The starting design is a nanobody directed against a DinB-like domain-containing protein from Bacillaceae, and it does not settle anywhere on that target with confidence. All structures here are modelled, and each change in binding reflects how a structure prediction rates that variant's interface, with nothing measured.

The target sequence is: MKLQLDTSRKEVVQSVEMVSEDEMNLKPTDTTWSISQVLEHLYKTEKEITKAIHYTLTLPEQEPLPDKPIALTLDRTFKIKAKNSIVPSEKKMNKQQLLTDLESSRKELFTLIDSIPNDIDLTTRGFIHPAFKTLSLKQWIEFIGYHERRHLEQIHEIKDAVRKRNTSAQSKS

The nanobody starts as: QVQLVETGGGLVQPGGSLRLSCTASGFTFSDEIMTWYRQAPGKQRELVAVINDDGSRTNYTDSVRGRFTISRDNTKNMVYLQMNSLKPEDTAVYYCNVLSSESWGQGTQVTVSS

The two are predicted to dock like this:
């Protein structure tokens, strides 16, 4: 559980190490996100999920929830329909501040996970996901990692698009 | 309202084959991701297979990969599960569903026994 989340966060942080502040805030098109906006979406989504897990733990148990196919989050060709995604701001963002916000949201999540007694069944409580409908708390924690890795692929795509644009501009000069 | 009717279950010897069918209505079938689940006695319902809207992508739980094949026919609003090389541990009630639904049909019993 936490090992997979540590692995995905490490990959996200590594993916932006060699990205300049200007590149962090470039949008490949006016309808796509910048890397900064993807990172903002990640930490805000994690904070919102953490709050929802905390609240849901105070509710009564129900019948165990079946596992949903949340690994499909990684396969963008499945075209999973989701609405009400957290939309990032249009403000220019500082890379170091974004990395600090990501660290903070992860610490909040891990503090919550560590506070859950080992005898609590994480399959008997859940809340609504826009695409998968009701996910158990077990799968919500797992989903954070899948969601982060989906956006890691997006970060790589943005990096490629921005660098192709820079290469094309240099060749025209 | 989503309506799901599973058929094709039965008793089969180990190593045998069965093909399950699922008739679906109450939603735009060709727009939806479809799933198969199974539930053995005393166990939680578990995901078996998933297929995307046009049938071009599939995925399976590890215990059935290479033995089971999910498919769909969007002209008939049908989902299928071809089960080959069946084992006693595949004994369960099998359910189809659409990704967005939390309603279940009655399922179809598959029993693998010598």
């Amino acid at each position: 559980m936490k090992l997979q989340l540590d692995t995905s966060r490490k990959e996200v942080v590594q993916s932006v190490e060699m990205v300049s502040e200007d590149e962090m805030n470039l949008k490949p098109t006016d309808t796509t996100w910048s890397i900064s906006q993807v990172l903002e979406h990640l930490y805000k989504t994690e904070k919102e999920i953490t709050k929802a897990i905390h609240y849901t733990l105070t509710l009564p148990e129900q019948e165990p929830l079946p596992d949903k196919p949340i690994a499909l989050t990684l396969d963008r060709t499945f075209k999973i329909k989701a609405k009400n995604s957290i939309v990032p701001s249009e403000k220019k963002m500082n890379k170091q501040q974004l990395l600090t916000d990501l660290e903070s949201s992860r610490k909040e999540l891990f503090t919550l996970i560590d506070s859950i007694p080992n005898d609590i069944d994480l399959t008997t409580r859940g809340f609504i996901h826009p695409a998968f409908k009701t996910l158990s708390l077990k799968q919500w924690i797992e989903f954070i990692g899948y969601h982060e890795r989906r956006h890691l692929e997006q970060i790589h795509e943005i990096k490629d698009a921005v660098r192709k644009r820079n290469t094309s501009a240099q060749s025209k000069s | 309202q989503v309506q799901l009717v599973e058929t094709g279950g039965g008793l089969v010897q180990p190593g045998g084959s069965l093909r399950l069918s699922c008739t679906a209505s109450g939603f735009t079938f060709s727009d939806e991701i479809m799933t198969w689940y199974r539930q053995a006695p005393g166990k939680q319902r578990e995901l078996v297979a998933v297929i995307n809207d046009d049938g071009s992508r599939t995925n399976y739980t590890d215990s059935v990969r290479g033995r089971f094949t999910i498919s769909r026919d969007n002209t008939k609003n049908m989902v299928y599960l071809q089960m080959n090389s069946l084992k006693p541990e595949d004994t369960a009630v099998y359910y189809c569903n659409v990704l967005s639904s939390e309603s279940w049909g009655q399922g179809t019993q598959v029993t693998v026994s010598s």

Residues are numbered sequentially along each chain, without an antibody numbering scheme. Substitutions are always in the nanobody, and each mutant is built on and compared with the baseline, the best design up to that point.

The first mutant combines N52D in CDR2 with L99F in CDR3, and its predicted affinity is lower. One substitution turns an amide into an acid, and the other replaces a branched aliphatic side chain with an aromatic ring. Neither design docks reliably, so there are no contacts to explain the drop, and the two substitutions cannot be separated.

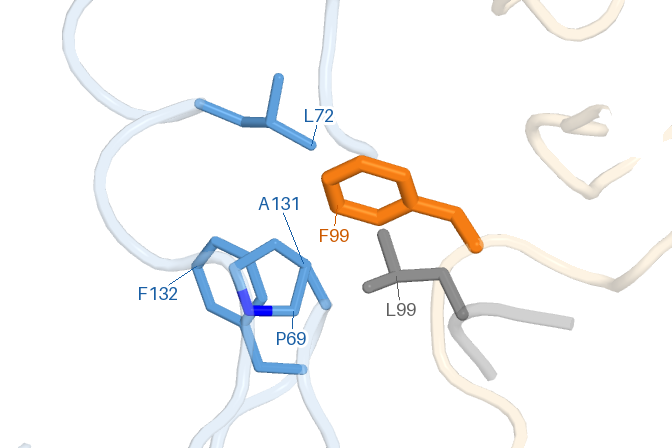
L99F is shown with target P69, L72, A131 and F132, with the old side chain in gray, the new one in orange and the target's residues in blue. Only one of the repeated predictions is pictured each time, with dashes for its possible hydrogen bonds; the text follows the consensus of the predictions, so the two can differ.

T58W, in CDR2, also lowers predicted affinity. A large indole can bury much more surface than threonine, but it needs a surface that fits it. The nanobody remains without a dependable placement, so there is no evidence that the ring finds one.

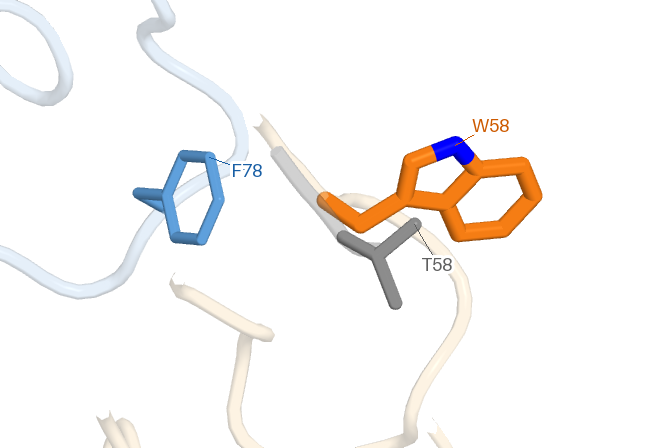
T58W is drawn alongside target F78.

With S100P in CDR3, predicted affinity is lower than for the starting design. Proline restricts the backbone and removes both the serine hydroxyl and the backbone NH. Any of these could matter in a binding loop, but the pose is too uncertain to say which does.

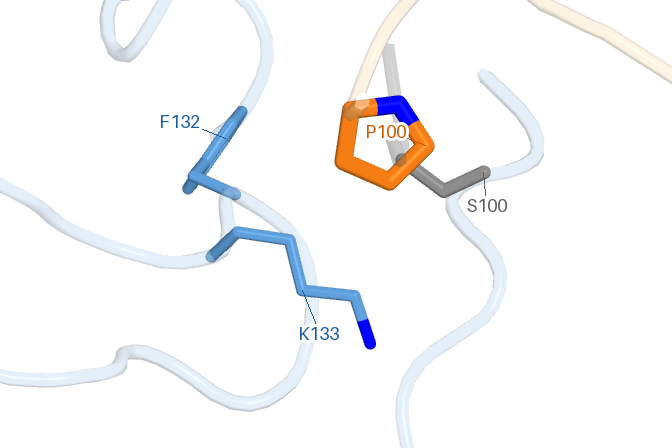
This close-up shows S100P with target F132 and K133.

Pairing D31S in CDR1 with S100D in CDR3 gives a lower predicted affinity. In effect, a negative charge moves from one loop to another while the net charge stays the same. The docking is still unresolved, and the loss cannot be assigned to either position.

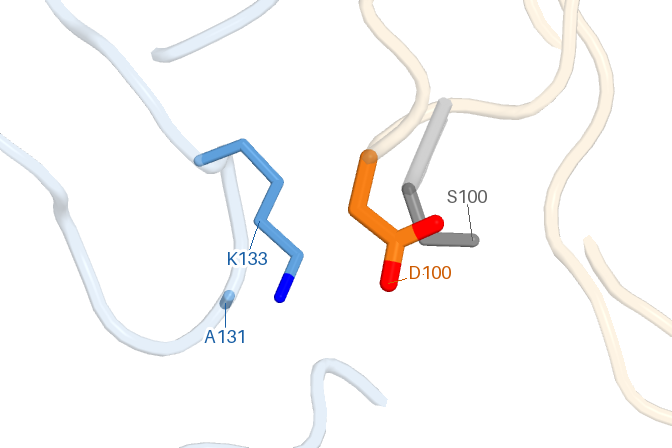
S100D appears with target A131 and K133.

Predicted affinity falls with E102Q in CDR3. Glutamine keeps nearly the shape of glutamate but has no charge, which hints that an acid is useful here. Without a trustworthy pose, it is only a hint.

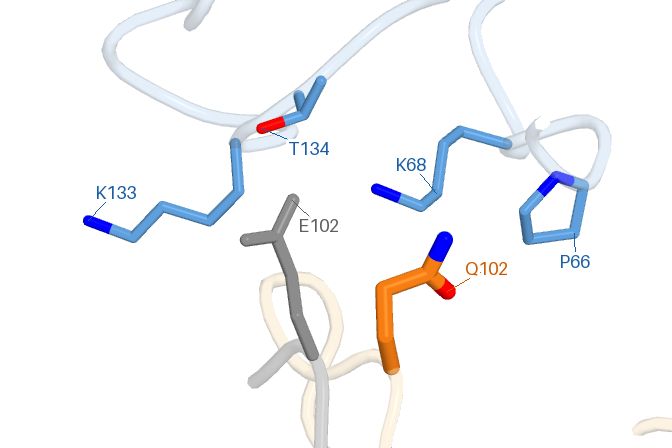
E102Q is shown among target P66, K68, K133 and T134.

S100Y leaves predicted affinity lower as well. Tyrosine keeps a hydroxyl but carries it on a bulky ring, well away from the backbone. It is a common contact residue in antibody loops, yet here it brings no defined interface to inspect.

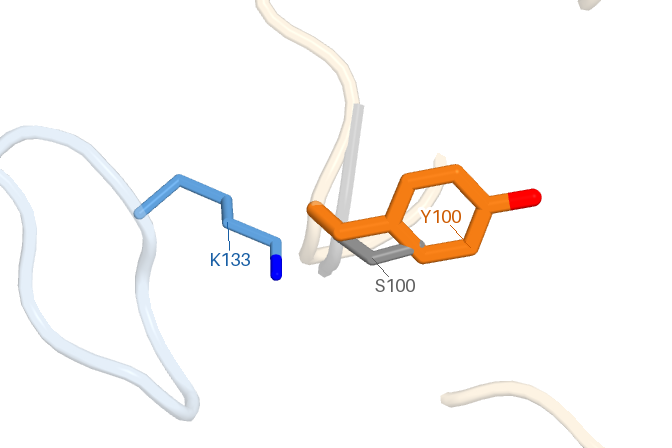
S100Y is drawn with target K133.

The next mutant carries R57G in CDR2 and E102H in CDR3, and predicted affinity comes out lower. Glycine removes a long basic side chain and frees the backbone, while histidine replaces an acid with a mostly neutral ring. With two charges gone together and no reliable placement, the cause stays open.

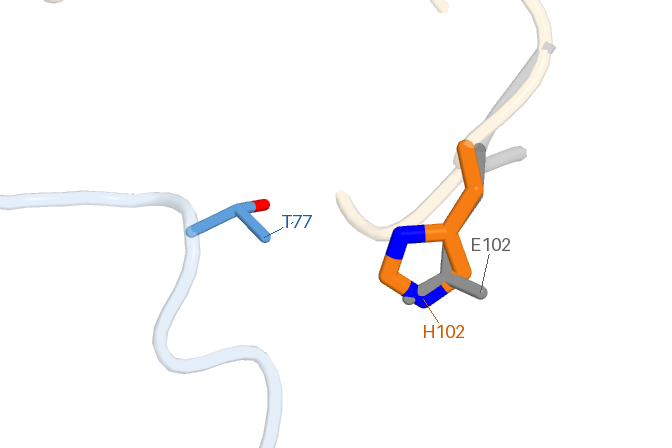
E102H is shown with target T77, with the old binder laid onto the new pose.

For I33L in CDR1, predicted affinity is lower. Size and hydrophobicity hardly change, but the branch moves from the beta carbon to the gamma carbon. Shape may therefore matter at this position, although the uncertain docking offers no contacts to support that. The starting design is still the baseline.

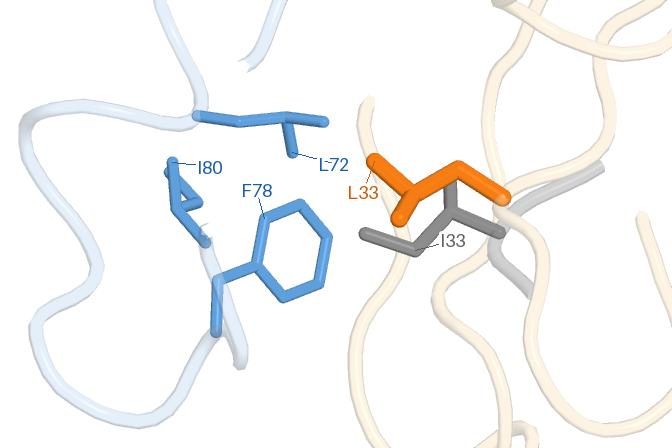
I33L appears with target L72, F78 and I80.

V50D in CDR2 raises predicted affinity and becomes the baseline. The nanobody now takes a defined position, with D50 resting against target P69. In this pose, nanobody I33 lies against target L72 and F78, and L99 against P69, F78 and F132. Charged pairs flank that hydrophobic patch, nanobody R57 with target D75 and nanobody E102 with target K68.

An acid beside a proline is not an obvious match, and D50 forms no salt bridge, so its own contact does not explain the gain. It may instead favor a nanobody conformation or orientation that lets the other residues engage.

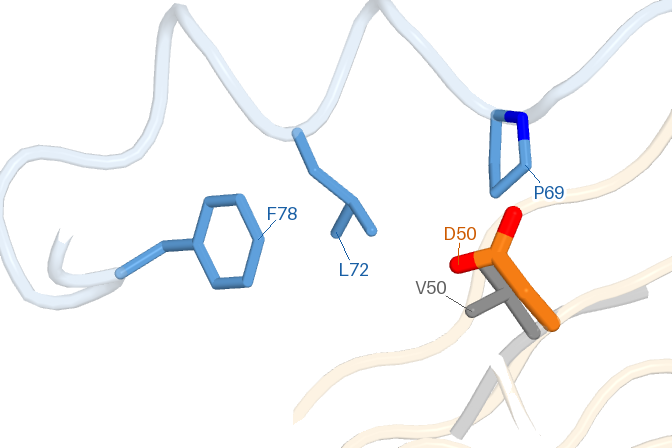
V50D is shown with target P69, L72 and F78.

Predicted affinity is higher again with I33V, which is carried forward. Valine touches the same target residues as isoleucine, L72 in a helix and F78 in a loop. It keeps the beta branch and is shorter by one carbon, so the likely explanation is a less crowded fit against the same hydrophobic pair. The earlier result with leucine, which is larger than valine and lacks that branch, is consistent with this, though it came from an unsettled pose.

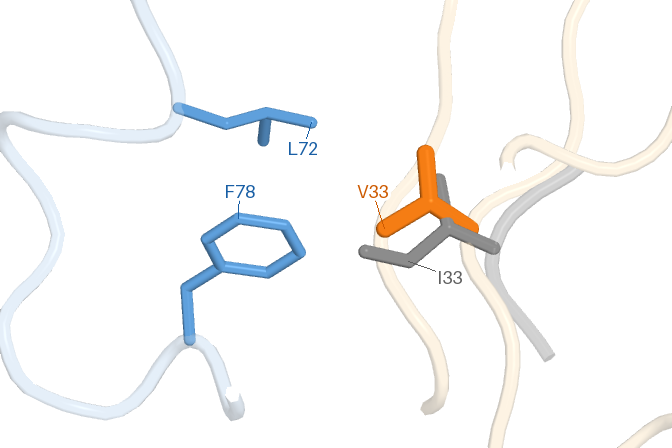
I33V is drawn with target L72 and F78.

L99F, now tested alone on this baseline, gives a much lower predicted affinity. Leucine sits among target P69, F78 and F132, and with phenylalanine the nanobody no longer docks convincingly. An aromatic ring might seem a good partner for a proline and two phenylalanines, but the space between them probably suits the smaller, more adaptable leucine. L99 stays.

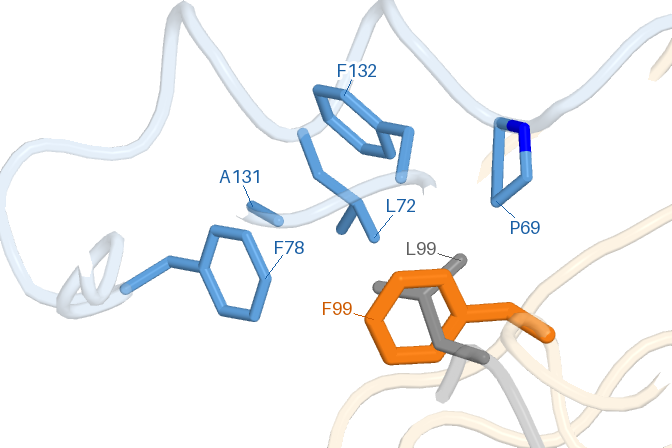
This view shows L99F with target P69, L72, F78, A131 and F132.

R57K leaves predicted affinity essentially unchanged. Arginine lies against target D75 and forms a salt bridge with it, and lysine does both while adding a hydrogen bond to target T77. Either base can evidently serve the acid, and the extra hydrogen bond brings no clear benefit by itself. The baseline keeps R57.

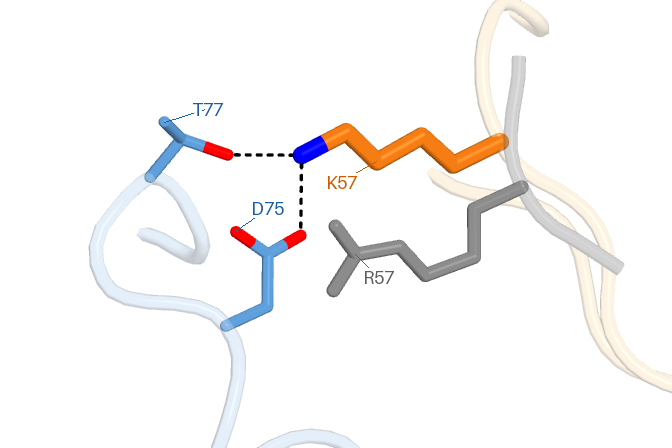
R57K is shown with target D75 and T77.

When R57K is combined with E102D, predicted affinity is higher, and both enter the baseline. K57 has the salt bridge to target D75 and the hydrogen bond to T77, though it no longer lies as closely against D75 as arginine did. D102 keeps what glutamate had: the salt bridge to target K68, contact with K133, and hydrogen bonds to the side chain and backbone of T134. It also nestles against T134, while nanobody D50 eases away from target P69.

Because R57K alone made no real difference, the gain points to E102D or to the two working together. A shorter acid may draw CDR3 closer to the target strand that carries K133 and T134, with less flexibility to give up on binding.

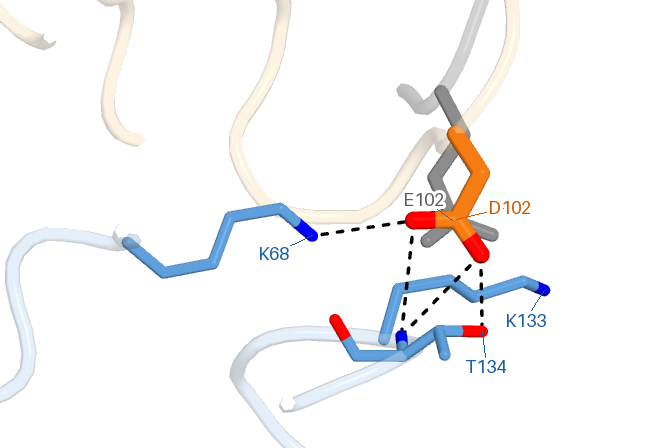
E102D appears with target K68, K133 and T134.

D50N sharply lowers predicted affinity. Aspartate only grazes target P69 and L72, and asparagine grazes the same residues plus F78, so little changes locally. The larger differences are in the nanobody framework. Y37 loses its contact with target P66 and its hydrogen bond to the backbone of D67, while L47 gains contact with target D67 and K68.

This suggests that the nanobody shifts along the target loop, and that the new L47 contacts do not make up for the Y37 anchor. Both valine and asparagine fare worse than aspartate at position 50, so the charge seems to help set the pose, by a route the direct contacts do not reveal. D50 is retained.

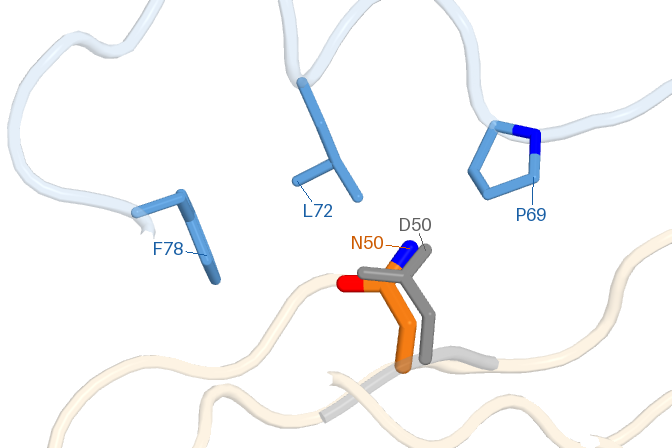
D50N is drawn with target P69, L72 and F78.

Predicted affinity is far lower with K57E. Lysine pairs with target D75 and hydrogen bonds to T77, whereas the glutamate mutant has no dependable pose. Reversing the charge would put one acid next to another, so lost attraction and added repulsion are the likely causes. This fits the near equivalence of arginine and lysine, and K57 stays.

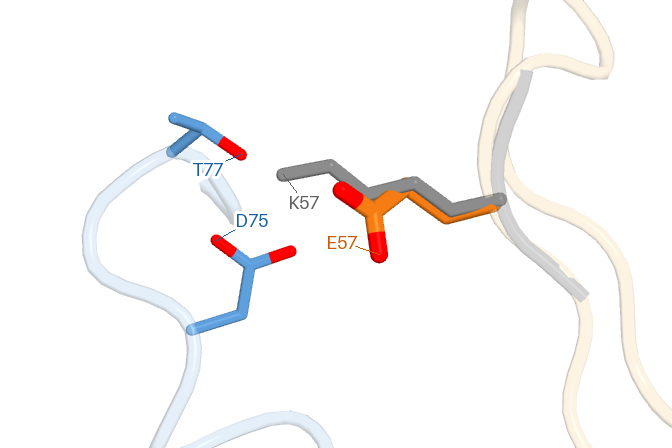
K57E is shown with target D75 and T77, with the variant laid onto the earlier design's pose.

S100T and D102Y, made together in CDR3, bring a steep fall in predicted affinity. In the baseline, S100 only brushes target A131 and K133, while D102 ties target K68 to the strand at K133 and T134. The mutant loses its defined placement. Tyrosine cannot form the salt bridge and is much bulkier than aspartate, making it the likelier cause, but the added methyl at position 100 is not tested separately. Neither substitution is kept.

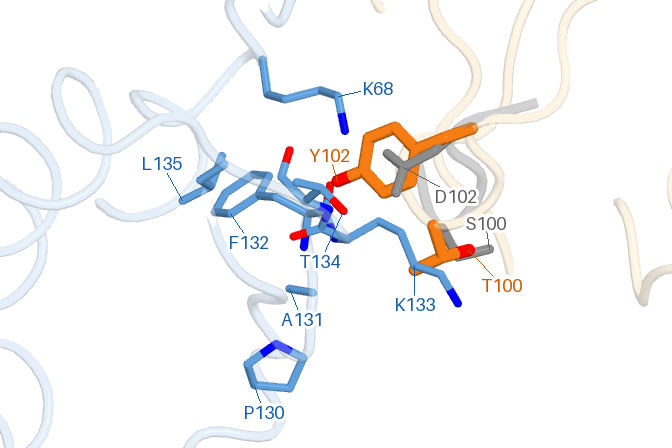
D102Y and S100T appear with target K68 and the stretch from P130 to L135, with the variant laid onto the earlier design's pose.

The mutant with V33I and K57Y has a much lower predicted affinity. The baseline's contacts, V33 with target L72 and F78 and K57 with target D75 and T77, give way to uncertain docking. Isoleucine at position 33 was less favorable than valine earlier but still allowed a defined pose, so losing the positive charge at 57 is plausibly the greater cost. The two changed together, however, and both may contribute. The baseline stands.

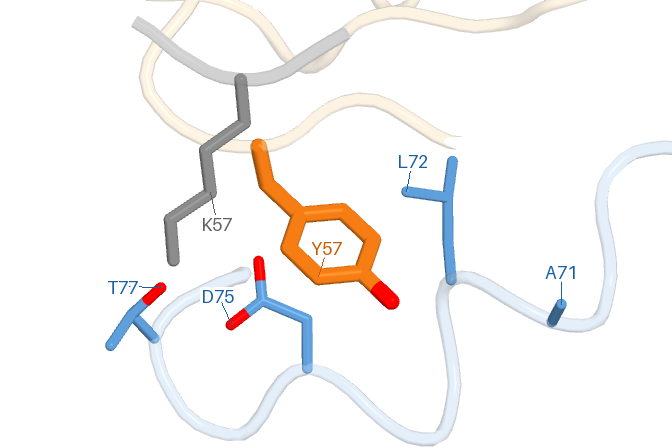
K57Y is shown with target A71, L72, D75 and T77.

The best design overall carries I33V, V50D, R57K and E102D. Its predicted affinity is far higher than that of the starting design, and its interface is modelled with moderate confidence.

Its sequence is: QVQLVETGGGLVQPGGSLRLSCTASGFTFSDEVMTWYRQAPGKQRELVADINDDGSKTNYTDSVRGRFTISRDNTKNMVYLQMNSLKPEDTAVYYCNVLSSDSWGQGTQVTVSS

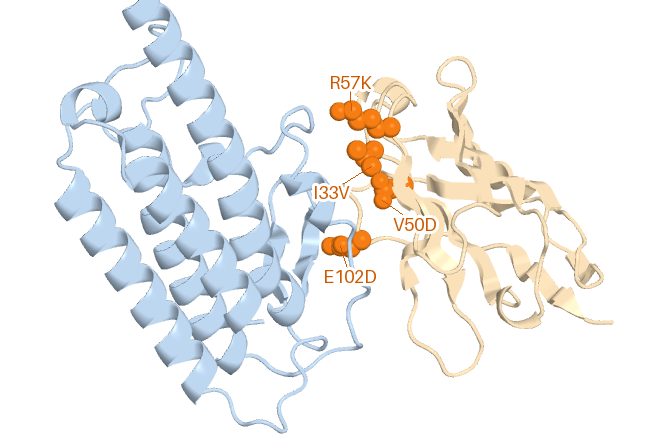
The whole final complex is shown with the target in pale blue, the nanobody in pale orange and the side chains that differ from the start as orange spheres.

On this target, the predictions favor modest aliphatic side chains against a hydrophobic patch, with complementary charges on either side. Nanobody position 33 does best with valine against target L72 and F78, and position 99 with leucine among target P69, F78 and F132. Position 57 calls for a base, lysine or arginine, to meet target D75. Position 102 calls for an acid to meet target K68 and T134, with aspartate preferred, at least alongside K57.

The framework contributes too, with nanobody Q44 against target P64, L47 against P69, and Y37 against P66 and hydrogen bonded to the backbone of D67. Those positions were never varied, so their preferences are untested, but the Y37 contacts appear to depend on aspartate at position 50, which is worth keeping although it hardly touches the target. The predictions argue against extra bulk at 33 or 99, an acid at 57, and neutral replacements at 50 or 102. No substitution at position 100 appeared in an improved design, so serine remains the reasonable choice there.